Q: Which surface of the target, the purine-synthesis protein PurS (phosphoribosylformylglycinamidine synthase subunit PurS, from Bacteria), does this nanobody cover?

A: Mostly one face of a helix, where small and greasy side chains alternate with polar ones, plus the loops and strand edges beside it. It is a mixed surface: oily patches for hydrophobic side chains, and exposed polar groups and backbone for hydrogen bonds.

Q: Here are the two chains, each numbered sequentially from its first residue.

Target, PurS: MPHFRTGVIVMLQRPILDVQGNTVEQALHAIGFEMMHNVRIGKYIELELEAESAQRARELIEDACRQLLANPVIEEYHIARLEEVPTPELAP

Starting nanobody: QVQLQESGGGLVQAGGSLRLSCVASGRTISDDFTVWFRQAPGKERKFVAAIIFGITVYAESVKGRFTISRDNAKNTVHLQMNSLKPEDTAVYYCHSADEDKNEEYWGKGTQVTVSS

In silico complex, binder last:
Amino acid sequence: MPHFRTGVIVMLQRPILDVQGNTVEQALHAIGFEMMHNVRIGKYIELELEAESAQRARELIEDACRQLLANPVIEEYHIARLEEVPTPELAP
Amino acid sequence: QVQLQESGGGLVQAGGSLRLSCVASGRTISDDFTVWFRQAPGKERKFVAAIIFGITVYAESVKGRFTISRDNAKNTVHLQMNSLKPEDTAVYYCHSADEDKNEEYWGKGTQVTVSS
């Protein structure tokens, strides 16, 4: 069965104030980076999966995002990478 | 419900020291970003010091005089204030920002007054 590697970006939805991002922004200003604005913090999640095809892999990843990886009330997700990778080598 | 309570403020002569504490109840704040702000009468609230990403950050006006630290066992953040100046007179507020609910919490503040 084909192996895939994916990277998923999870961020707060754009209208939502990122409280930790705002805190980082204020700290950056305090240490001399006043030109930096609109700081937002997210997660980058990497995982591997077996699937019959790239399309099936995408469906499984999106299901995982909807059920666990992203909070649909306040977050959005984006599949940044999806690539087929070699099956792990077996000993001779 | 999360509550933050500051303590340790008071009246002190210039050159003196105070140690502020911010105690959290209702949740563990060990992974939260924690900030001390201060507000002088008629002025905007200003950043003083923070623990962000496990790193301590200081406003230039307090660098070398103030030290922020965290005691996870007591769910407490401290601000050690040395070499106090009249310009440090303000209400000091503790602030906590969490990631998983994207919420922030504020204490009610503690008054620090530094006399000449």
């Amino acid at each position: 069965m084909p192996h895939f590697r994916t990277g998923v970006i999870v961020m707060l939805q754009r209208p939502i104030l990122d409280v930790q991002g705002n805190t980082v922004e204020q700290a950056l200003h305090a240490i001399g980076f006043e030109m930096m604005h609109n700081v937002r913090i997210g997660k980058y999640i990497e995982l591997e999966l077996e699937a019959e095809s790239a399309q099936r892999a995408r469906e499984l990843i999106e299901d995982a995002c909807r059920q666990l990886l992203a909070n649909p009330v306040i977050e959005e997700y984006h599949i940044a990478r999806l690539e087929e990778v070699p099956t792990p080598e077996l000993a001779p | 419900q999360v509550q933050l309570q500051e303590s340790g403020g008071g009246l002190v002569q210039a050159g003196g020291s105070l140690r502020l504490s911010c105690v959290a109840s209702g949740r563990t704040i060990s992974d939260d970003f924690t900030v001390w702000f201060r507000q002088a009468p008629g002025k905007e609230r200003k950043f003083v010091a923070a623990i962000i990403f496990g790193i301590t950050v200081y406003a230039e006006s307090v660098k070398g005089r103030f030290t922020i630290s965290r005691d996870n066992a007591k769910n407490t953040v401290h601000l050690q204030m040395n070499s106090l100046k009249p310009e440090d007179t303000a209400v000091y507020y503790c602030h906590s920002a969490d990631e998983d609910k994207n919420e922030e919490y504020w204490g009610k503040g503690t008054q620090v007054t530094v006399s000449s």

Which nanobody residues hold the interface at the outset?

A: In CDR1, F33 lies against the target's Q20, T23, V24 and I41. In CDR2, I52 contacts T23 and V24, F53 contacts V24, and V57 contacts A27. Framework residues F37 and F47 cover Q26, A27 and A30. In CDR3, A97 sits on V19 and Q20 and its backbone hydrogen-bonds to Q20, E99 rests on Q20, E104 meets V19, and N102 touches L12 and V19 while its side chain hydrogen-bonds to the backbone of L17 and V19. The structures are computed, and so is every binding effect described here; none of it is a laboratory measurement.

Q: Take the first mutant: F53Y and Y58R in CDR2, with A97P in CDR3. What happens?

A: In the baseline, F53 covers the target's V24, Y58 only grazes A30 and I31, and A97 has its contacts with V19 and Q20 plus the backbone hydrogen bond. The mutant is predicted to bind far worse, so the baseline stays. No reliable placement emerges for the new side chains. Proline stiffens the backbone and limits its hydrogen bonding, so A97P is a plausible contributor, but the three substitutions are not separated.

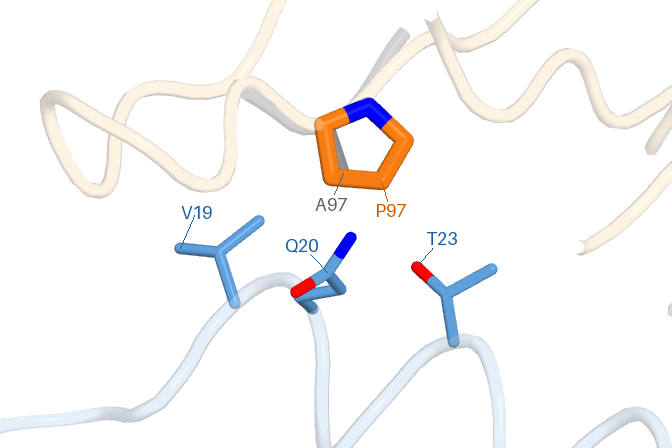
A97P in close-up, with the old side chain in gray, the new one in orange and the target's V19, Q20 and T23 in blue. Here and below, any dashes link polar atoms that lie close in one sampled model; the discussion ignores those that don't recur across predictions.

Q: What about I52V and F53Y in CDR2, together with D98V in CDR3?

A: I52 fills space against the target's T23 and V24, F53 covers V24, and D98 makes only a light contact with Q20. This mutant is predicted to bind worse, and the baseline is kept. The new contacts cannot be read with confidence. Valine is slightly smaller than isoleucine and may fill the space at T23 and V24 less well, though either of the other substitutions could share the blame.

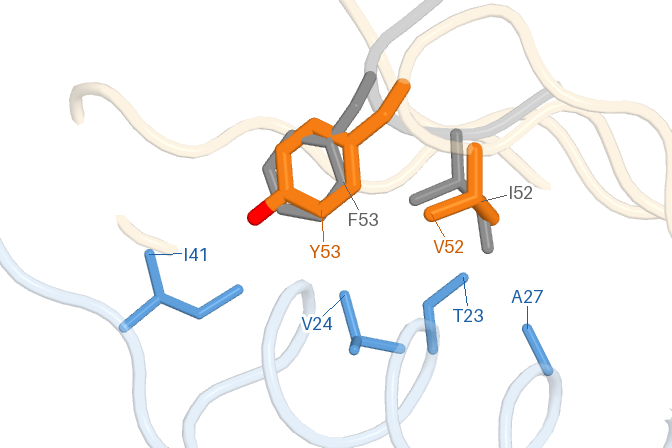
I52V and F53Y beside the target's T23, V24, A27 and I41.

Q: Next, F33S in CDR1 with I52L in CDR2?

A: Both old residues are hydrophobic anchors: F33 reaches the target's Q20, T23, V24 and I41, and I52 reaches T23 and V24. Together the substitutions are predicted to destabilize the complex, so nothing is carried forward. The model gives no trustworthy position for either new residue. Serine is small and polar, and probably gives up much of the hydrophobic contact that phenylalanine made; the part played by leucine is unclear.

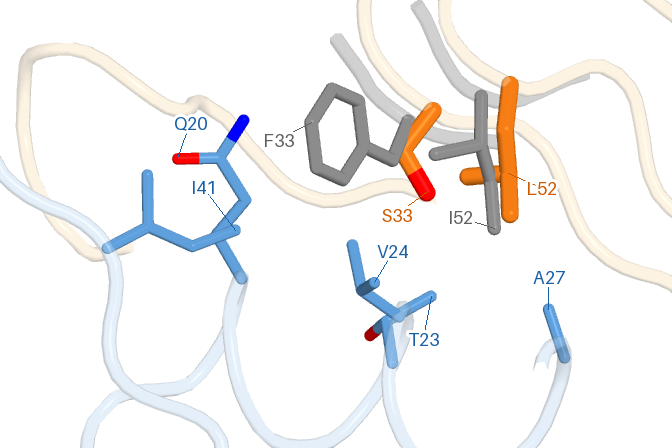
F33S and I52L near the target's Q20, T23, V24, A27 and I41.

Q: Does it matter if two acidic residues at the edge are replaced, as in D32Y and D98S?

A: D32 in CDR1 and D98 in CDR3 each make slight contact with the target's Q20. The double mutant is predicted to bind worse, and the baseline stands. Where the new side chains settle is uncertain. Both substitutions remove a negative charge, but such light contacts do not explain the loss.

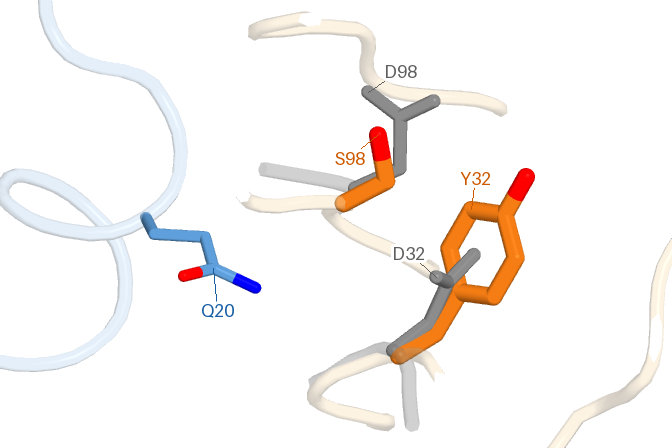
D32Y and D98S around the target's Q20.

Q: And I52N in CDR2 combined with N102L in CDR3?

A: I52 contacts the target's T23 and V24. N102 touches L12 and V19, and its side chain hydrogen-bonds to the backbone of L17 and V19. The mutant is predicted to bind far worse and is set aside. Its interface is not resolved with any confidence. The likely reason is a double mismatch: asparagine puts a polar group where a hydrophobic one sat, and leucine's side chain cannot form hydrogen bonds. How the damage divides between them is unknown.

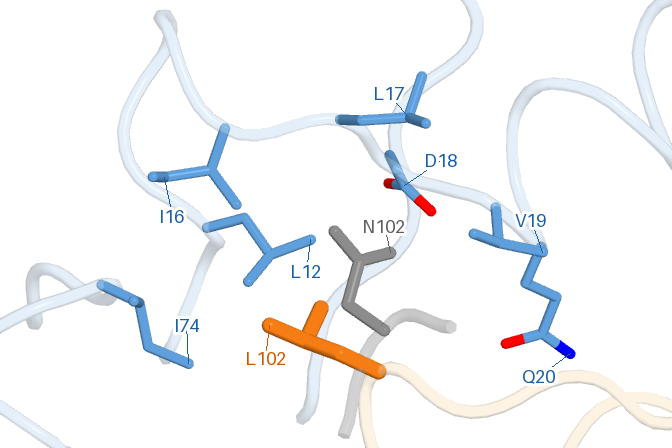
N102L facing the target's L12, I16, L17, D18, V19, Q20 and I74.

Q: Is threonine any different at the same CDR2 position? The mutant is I52T with D98S.

A: Again I52 starts out against the target's T23 and V24, and D98 brushes Q20. The pair is predicted to destabilize the complex strongly, leaving the baseline unchanged. The new residues have no dependable placement. Threonine is smaller and more polar than isoleucine, which may weaken the hydrophobic contact, but D98S is not ruled out as a cause.

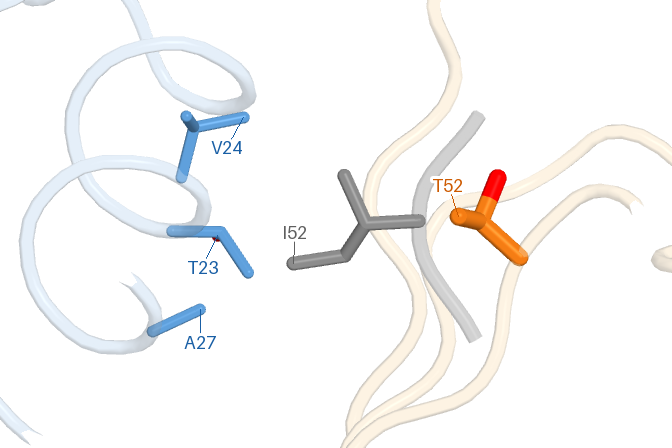
I52T next to the target's T23, V24 and A27.

Q: Suppose the aromatic character is kept: F33Y in CDR1 and F53W in CDR2.

A: F33 spans the target's Q20, T23, V24 and I41, while F53 covers V24. The mutant is predicted to bind worse, so both phenylalanines remain in the baseline. The new contacts stay unclear. Tyrosine adds a polar hydroxyl and tryptophan adds bulk, and either may fit poorly here; the result does not say which.

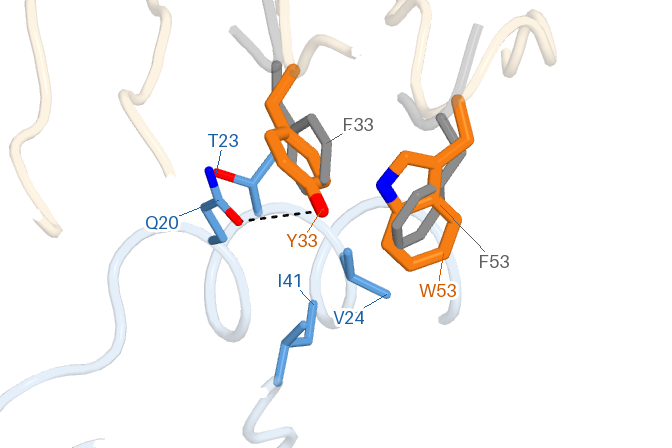
F33Y and F53W by the target's Q20, T23, V24 and I41.

Q: Then a large aromatic at position 52: I52Y, with D98E in CDR3?

A: I52 contacts the target's T23 and V24, and D98 lightly touches Q20. This mutant is predicted to bind far worse, and the baseline does not move. No firm position is predicted for tyrosine or glutamate. Since D98E keeps the negative charge, the much bulkier tyrosine is the more natural suspect, but that remains an inference.

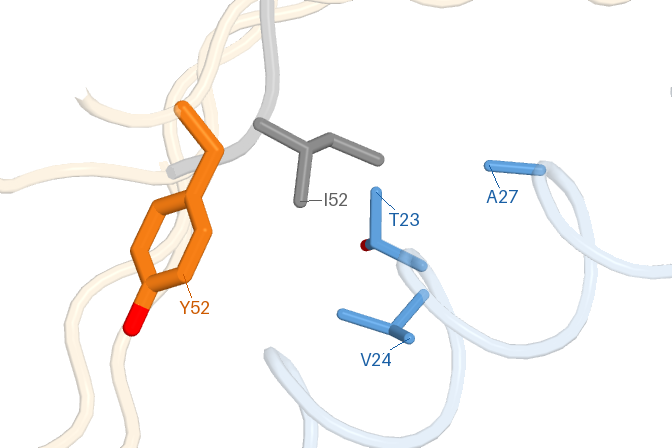
I52Y against the target's T23, V24 and A27.

Q: What if the changes fall only on lightly touching residues: V35T in CDR1, with D98Q and E103W in CDR3?

A: V35 grazes the target's T23, D98 grazes Q20, and E103 grazes V19. The mutant is predicted to bind about as well as the baseline, which is therefore retained. T35 and W103 keep the same slight contacts, and Q98 adds a light touch on V19. Elsewhere, E99 loses its contact with Q20. The unchanged outcome suggests that these edge contacts carry little weight, at least in this combination.

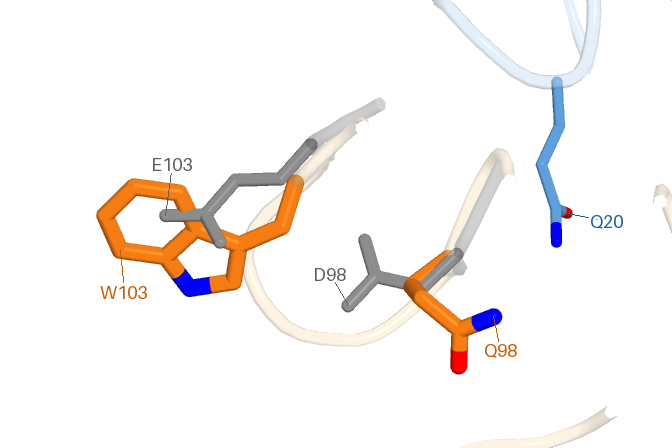
D98Q and E103W near the target's Q20.

Q: And F33N in CDR1, with E99W and D100V in CDR3?

A: F33 covers the target's Q20, T23, V24 and I41, E99 rests on Q20, and D100 has no steady contact. The mutant is predicted to bind worse, and the baseline persists. The new side chains cannot be placed reliably. Asparagine is a poor substitute for a hydrophobic residue against V24 and I41, which may explain part of the loss; the effect of E99W is hidden by its companions.

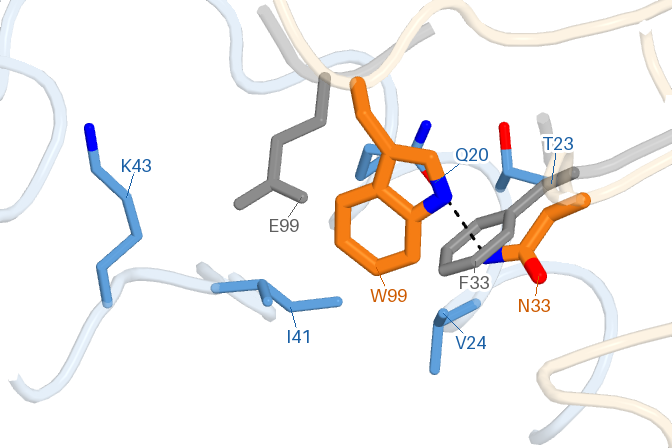
F33N and E99W around the target's Q20, T23, V24, I41 and K43.

Q: Positions 33 and 99 can also change to F33I and E99Y, here with K101E in CDR3. How does that mutant fare?

A: F33 and E99 start with the contacts just described, and K101 has no steady contact. This mutant is predicted to bind better, and all three substitutions enter the baseline. I33 keeps the target's Q20 and T23. Y99 now covers Q20, I41, G42 and K43, and its side chain hydrogen-bonds to the backbone of K43. E101 lightly touches I74. In CDR2, I52 loses T23, while F53 exchanges V24 for I41. The broad contact made by Y99, an aromatic ring with a polar group, is the likeliest source of the gain, though it is not isolated.

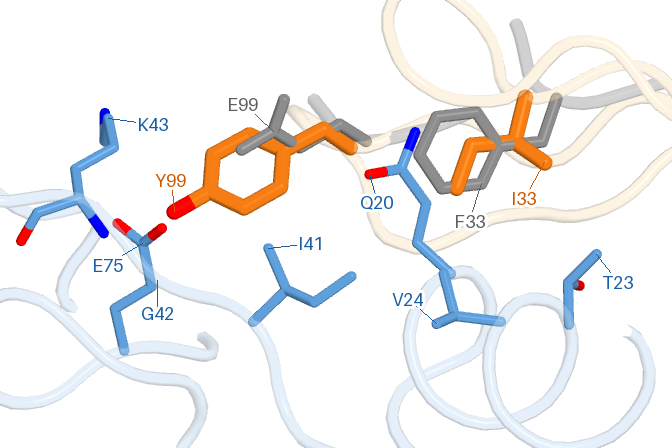
F33I and E99Y among the target's Q20, T23, V24, I41, G42, K43 and E75.

Q: On that new baseline, what do T28S in CDR1 and E103R in CDR3 do?

A: T28 has no steady contact with the target, and E103 only skims V19. The pair is predicted to stabilize the complex, so S28 and R103 join the baseline. Yet the contacts barely change: S28 still has none, and R103 still only skims V19. E103R reverses a charge, but the contacts do not explain the improvement.

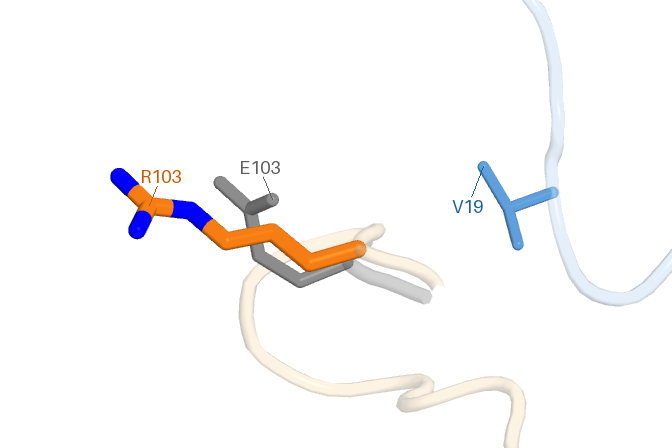
E103R beside the target's V19.

Q: Now V35S in CDR1 and F53Y in CDR2?

A: V35 lightly touches the target's T23, and F53 in the current baseline lies against I41. The mutant is predicted to bind better, and both substitutions are carried forward. S35 keeps its light touch on T23. Y53 stays against I41 and gains a hydrogen bond to Q20. The added hydroxyl, which makes that bond possible, may help, but V35S arrives at the same time and could matter too.

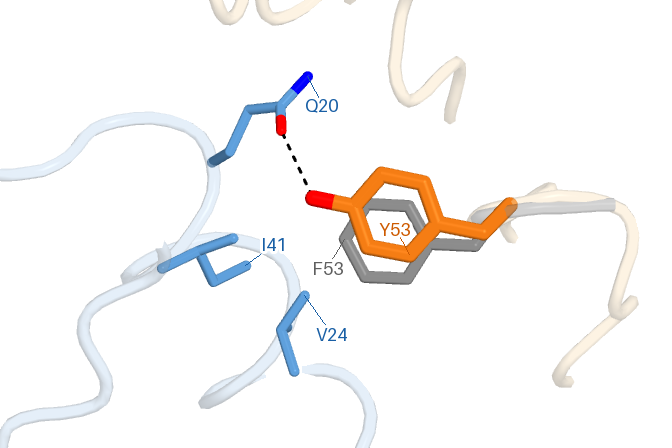
F53Y near the target's Q20, V24 and I41.

Q: Can that hydroxyl be removed again? The mutant is Y53F with R103E.

A: Y53 hydrogen-bonds to the target's Q20 and covers I41, and R103 skims V19. The outcome is predicted to be about level with the baseline, which keeps Y53 and R103. F53 retains I41 but loses the hydrogen bond, and E103 still skims V19. The bond to Q20 therefore seems to add little by itself, unless R103E compensates for its loss.

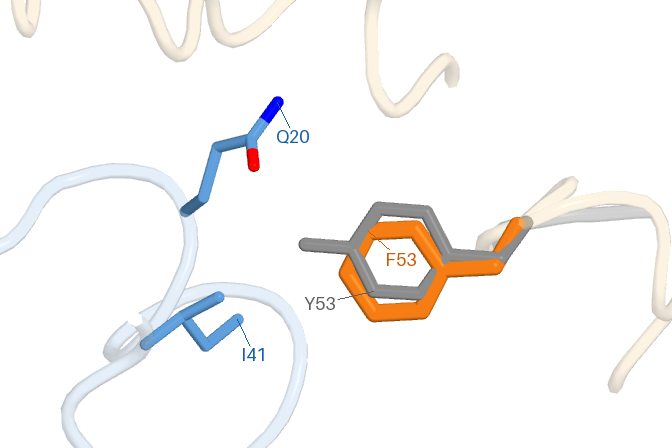
Y53F by the target's Q20 and I41.

Q: What follows from trimming three side chains at once: I33A in CDR1, with H95S and E101S in CDR3?

A: I33 covers the target's Q20 and T23, H95 lightly touches T23, and E101 lightly touches I74. The mutant is predicted to bind far worse, and the baseline remains. The replacements have no clear resting place in the model. Alanine offers much less hydrophobic surface than isoleucine, a probable part of the loss, though the other two substitutions may add to it.

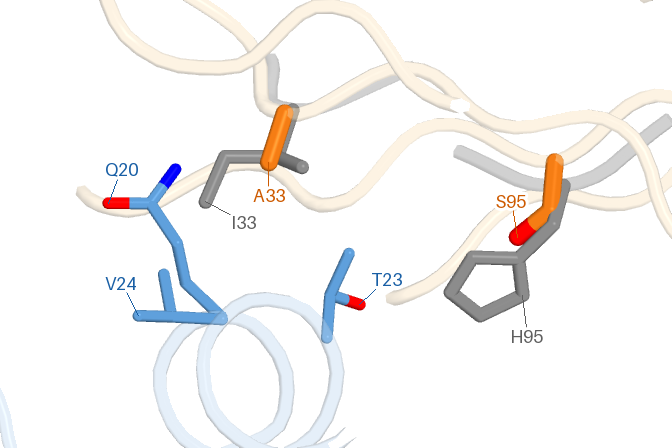
I33A and H95S around the target's Q20, T23 and V24.

Q: And Y53E in CDR2 with Y99W in CDR3?

A: Y53 has its hydrogen bond to the target's Q20 and its contact with I41. Y99 covers Q20, I41, G42 and K43 and hydrogen-bonds to the backbone of K43. Together the substitutions are predicted to destabilize the complex severely, so both tyrosines stay. E53 has no steady contact at all. W99 covers the same four residues but lacks the hydrogen bond. A charged glutamate suits hydrophobic I41 badly, and the lost bond at position 99 may also count; the two effects cannot be split.

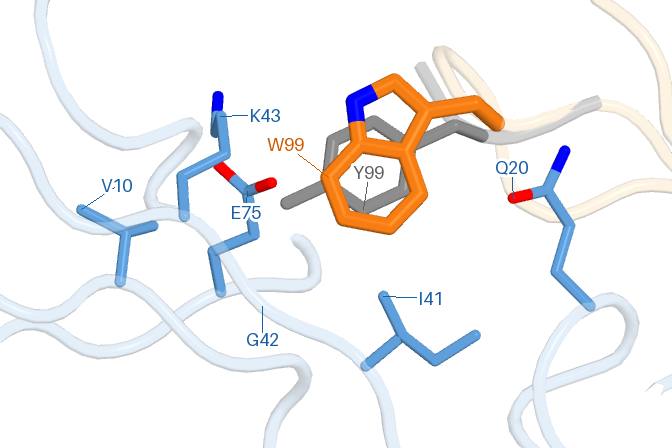
Y99W facing the target's V10, Q20, I41, G42, K43 and E75.

Q: Could a positive charge serve at position 99? The mutant is S35H, D98G and Y99R.

A: In the baseline S35 touches the target's T23 lightly, D98 grazes V19 and Q20, and Y99 has the broad contact and hydrogen bond already described. The mutant is predicted to bind far worse, and the baseline holds. R99 forms a salt bridge with the target's E75 but gives up Y99's other contacts. H35 now presses on T23, and G98 grazes only Q20. One salt bridge apparently does not repay what tyrosine provided, though bulkier H35 may also do harm.

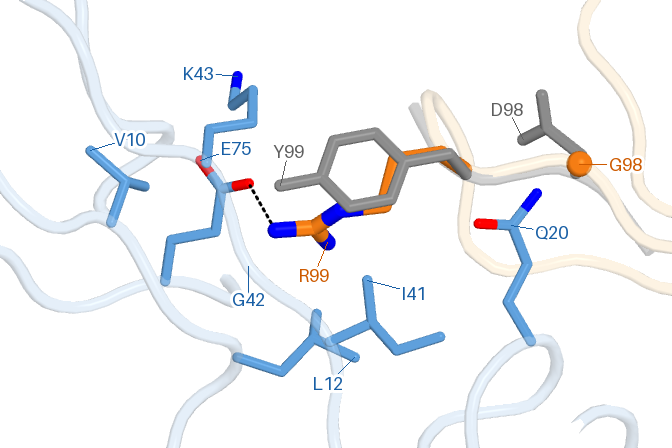
D98G and Y99R among the target's V10, L12, Q20, I41, G42, K43 and E75.

Q: What about V57I in CDR2, with D98Y and Y99N in CDR3?

A: V57 now lies against the target's I31, D98 grazes V19 and Q20, and Y99 keeps its broad contact. This mutant is predicted to bind far worse, and the baseline is unchanged. N99 only grazes Q20 and K43, I57 lightly touches A27 and I31, and Y98 does no more than D98 did. D32 gains a hydrogen bond to Q20, evidently not enough to compensate. Asparagine is smaller and has no aromatic ring, so the loss of Y99's contacts is a likely cause, but not a proven one.

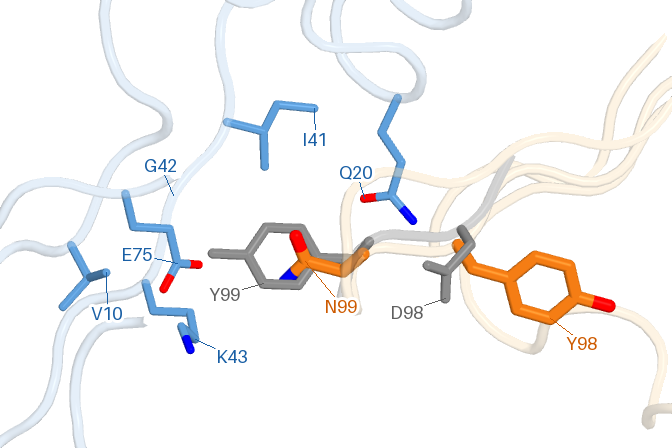
D98Y and Y99N near the target's V10, Q20, I41, G42, K43 and E75.

Q: Which design stands as the overall best?

A: The baseline that took in V35S and F53Y. Relative to the start it carries T28S, F33I, V35S, F53Y, E99Y, K101E and E103R, and it is predicted to bind far better. Confidence in its modelled interface is moderate.

Final nanobody: QVQLQESGGGLVQAGGSLRLSCVASGRSISDDITSWFRQAPGKERKFVAAIIYGITVYAESVKGRFTISRDNAKNTVHLQMNSLKPEDTAVYYCHSADYDENREYWGKGTQVTVSS

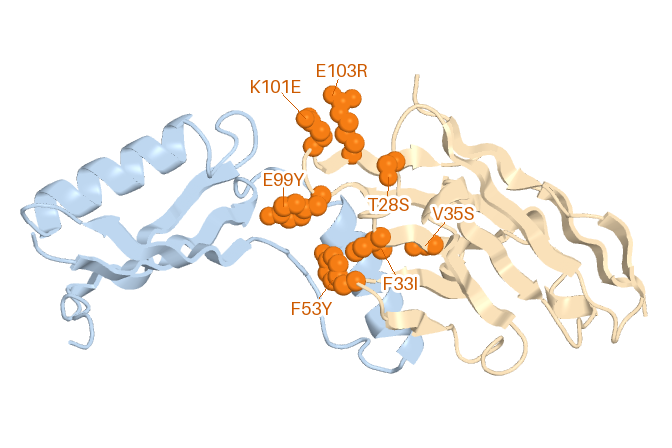
The whole final complex, with the target in pale blue, the nanobody in pale orange and the side chains that differ from the start as orange spheres.

Q: What, then, does this target want from a binder?

A: The predictions favor a hydrophobic core with a few well-placed polar contacts. At position 99 they favor tyrosine, which covers the target's Q20, I41, G42 and K43 and bonds to the K43 backbone. Mutants with tryptophan, arginine or asparagine there all fare far worse, though always with other changes alongside.

At position 33, a sizeable hydrophobic side chain looks best against Q20 and T23. Phenylalanine serves in the start and isoleucine in the final design, while mutants carrying serine, asparagine, alanine or tyrosine lose ground. At position 52, isoleucine is the safest choice: valine, leucine, asparagine, threonine and tyrosine all appear in weaker mutants, again never alone.

Position 53 favors an aromatic that can lie against I41. Phenylalanine and tyrosine look nearly interchangeable in the later baseline, whereas glutamate loses the contact. In CDR3, the predictions give reason to keep A97, with its backbone bond to Q20, and N102, whose side chain bonds to the backbone of L17 and V19; the mutants that alter them do far worse. F37, F47 and E104 stay unchanged throughout, so their contacts are part of the interface but their importance is untested.

The edge is harder to read. Position 98 tolerates glutamine in one mutant, and position 103 accepts several side chains, but light contacts do not show why some edge changes accompany gains. What the predictions advise against is polar or much smaller side chains in the hydrophobic core, and trading tyrosine's broad contact at position 99 for a single salt bridge.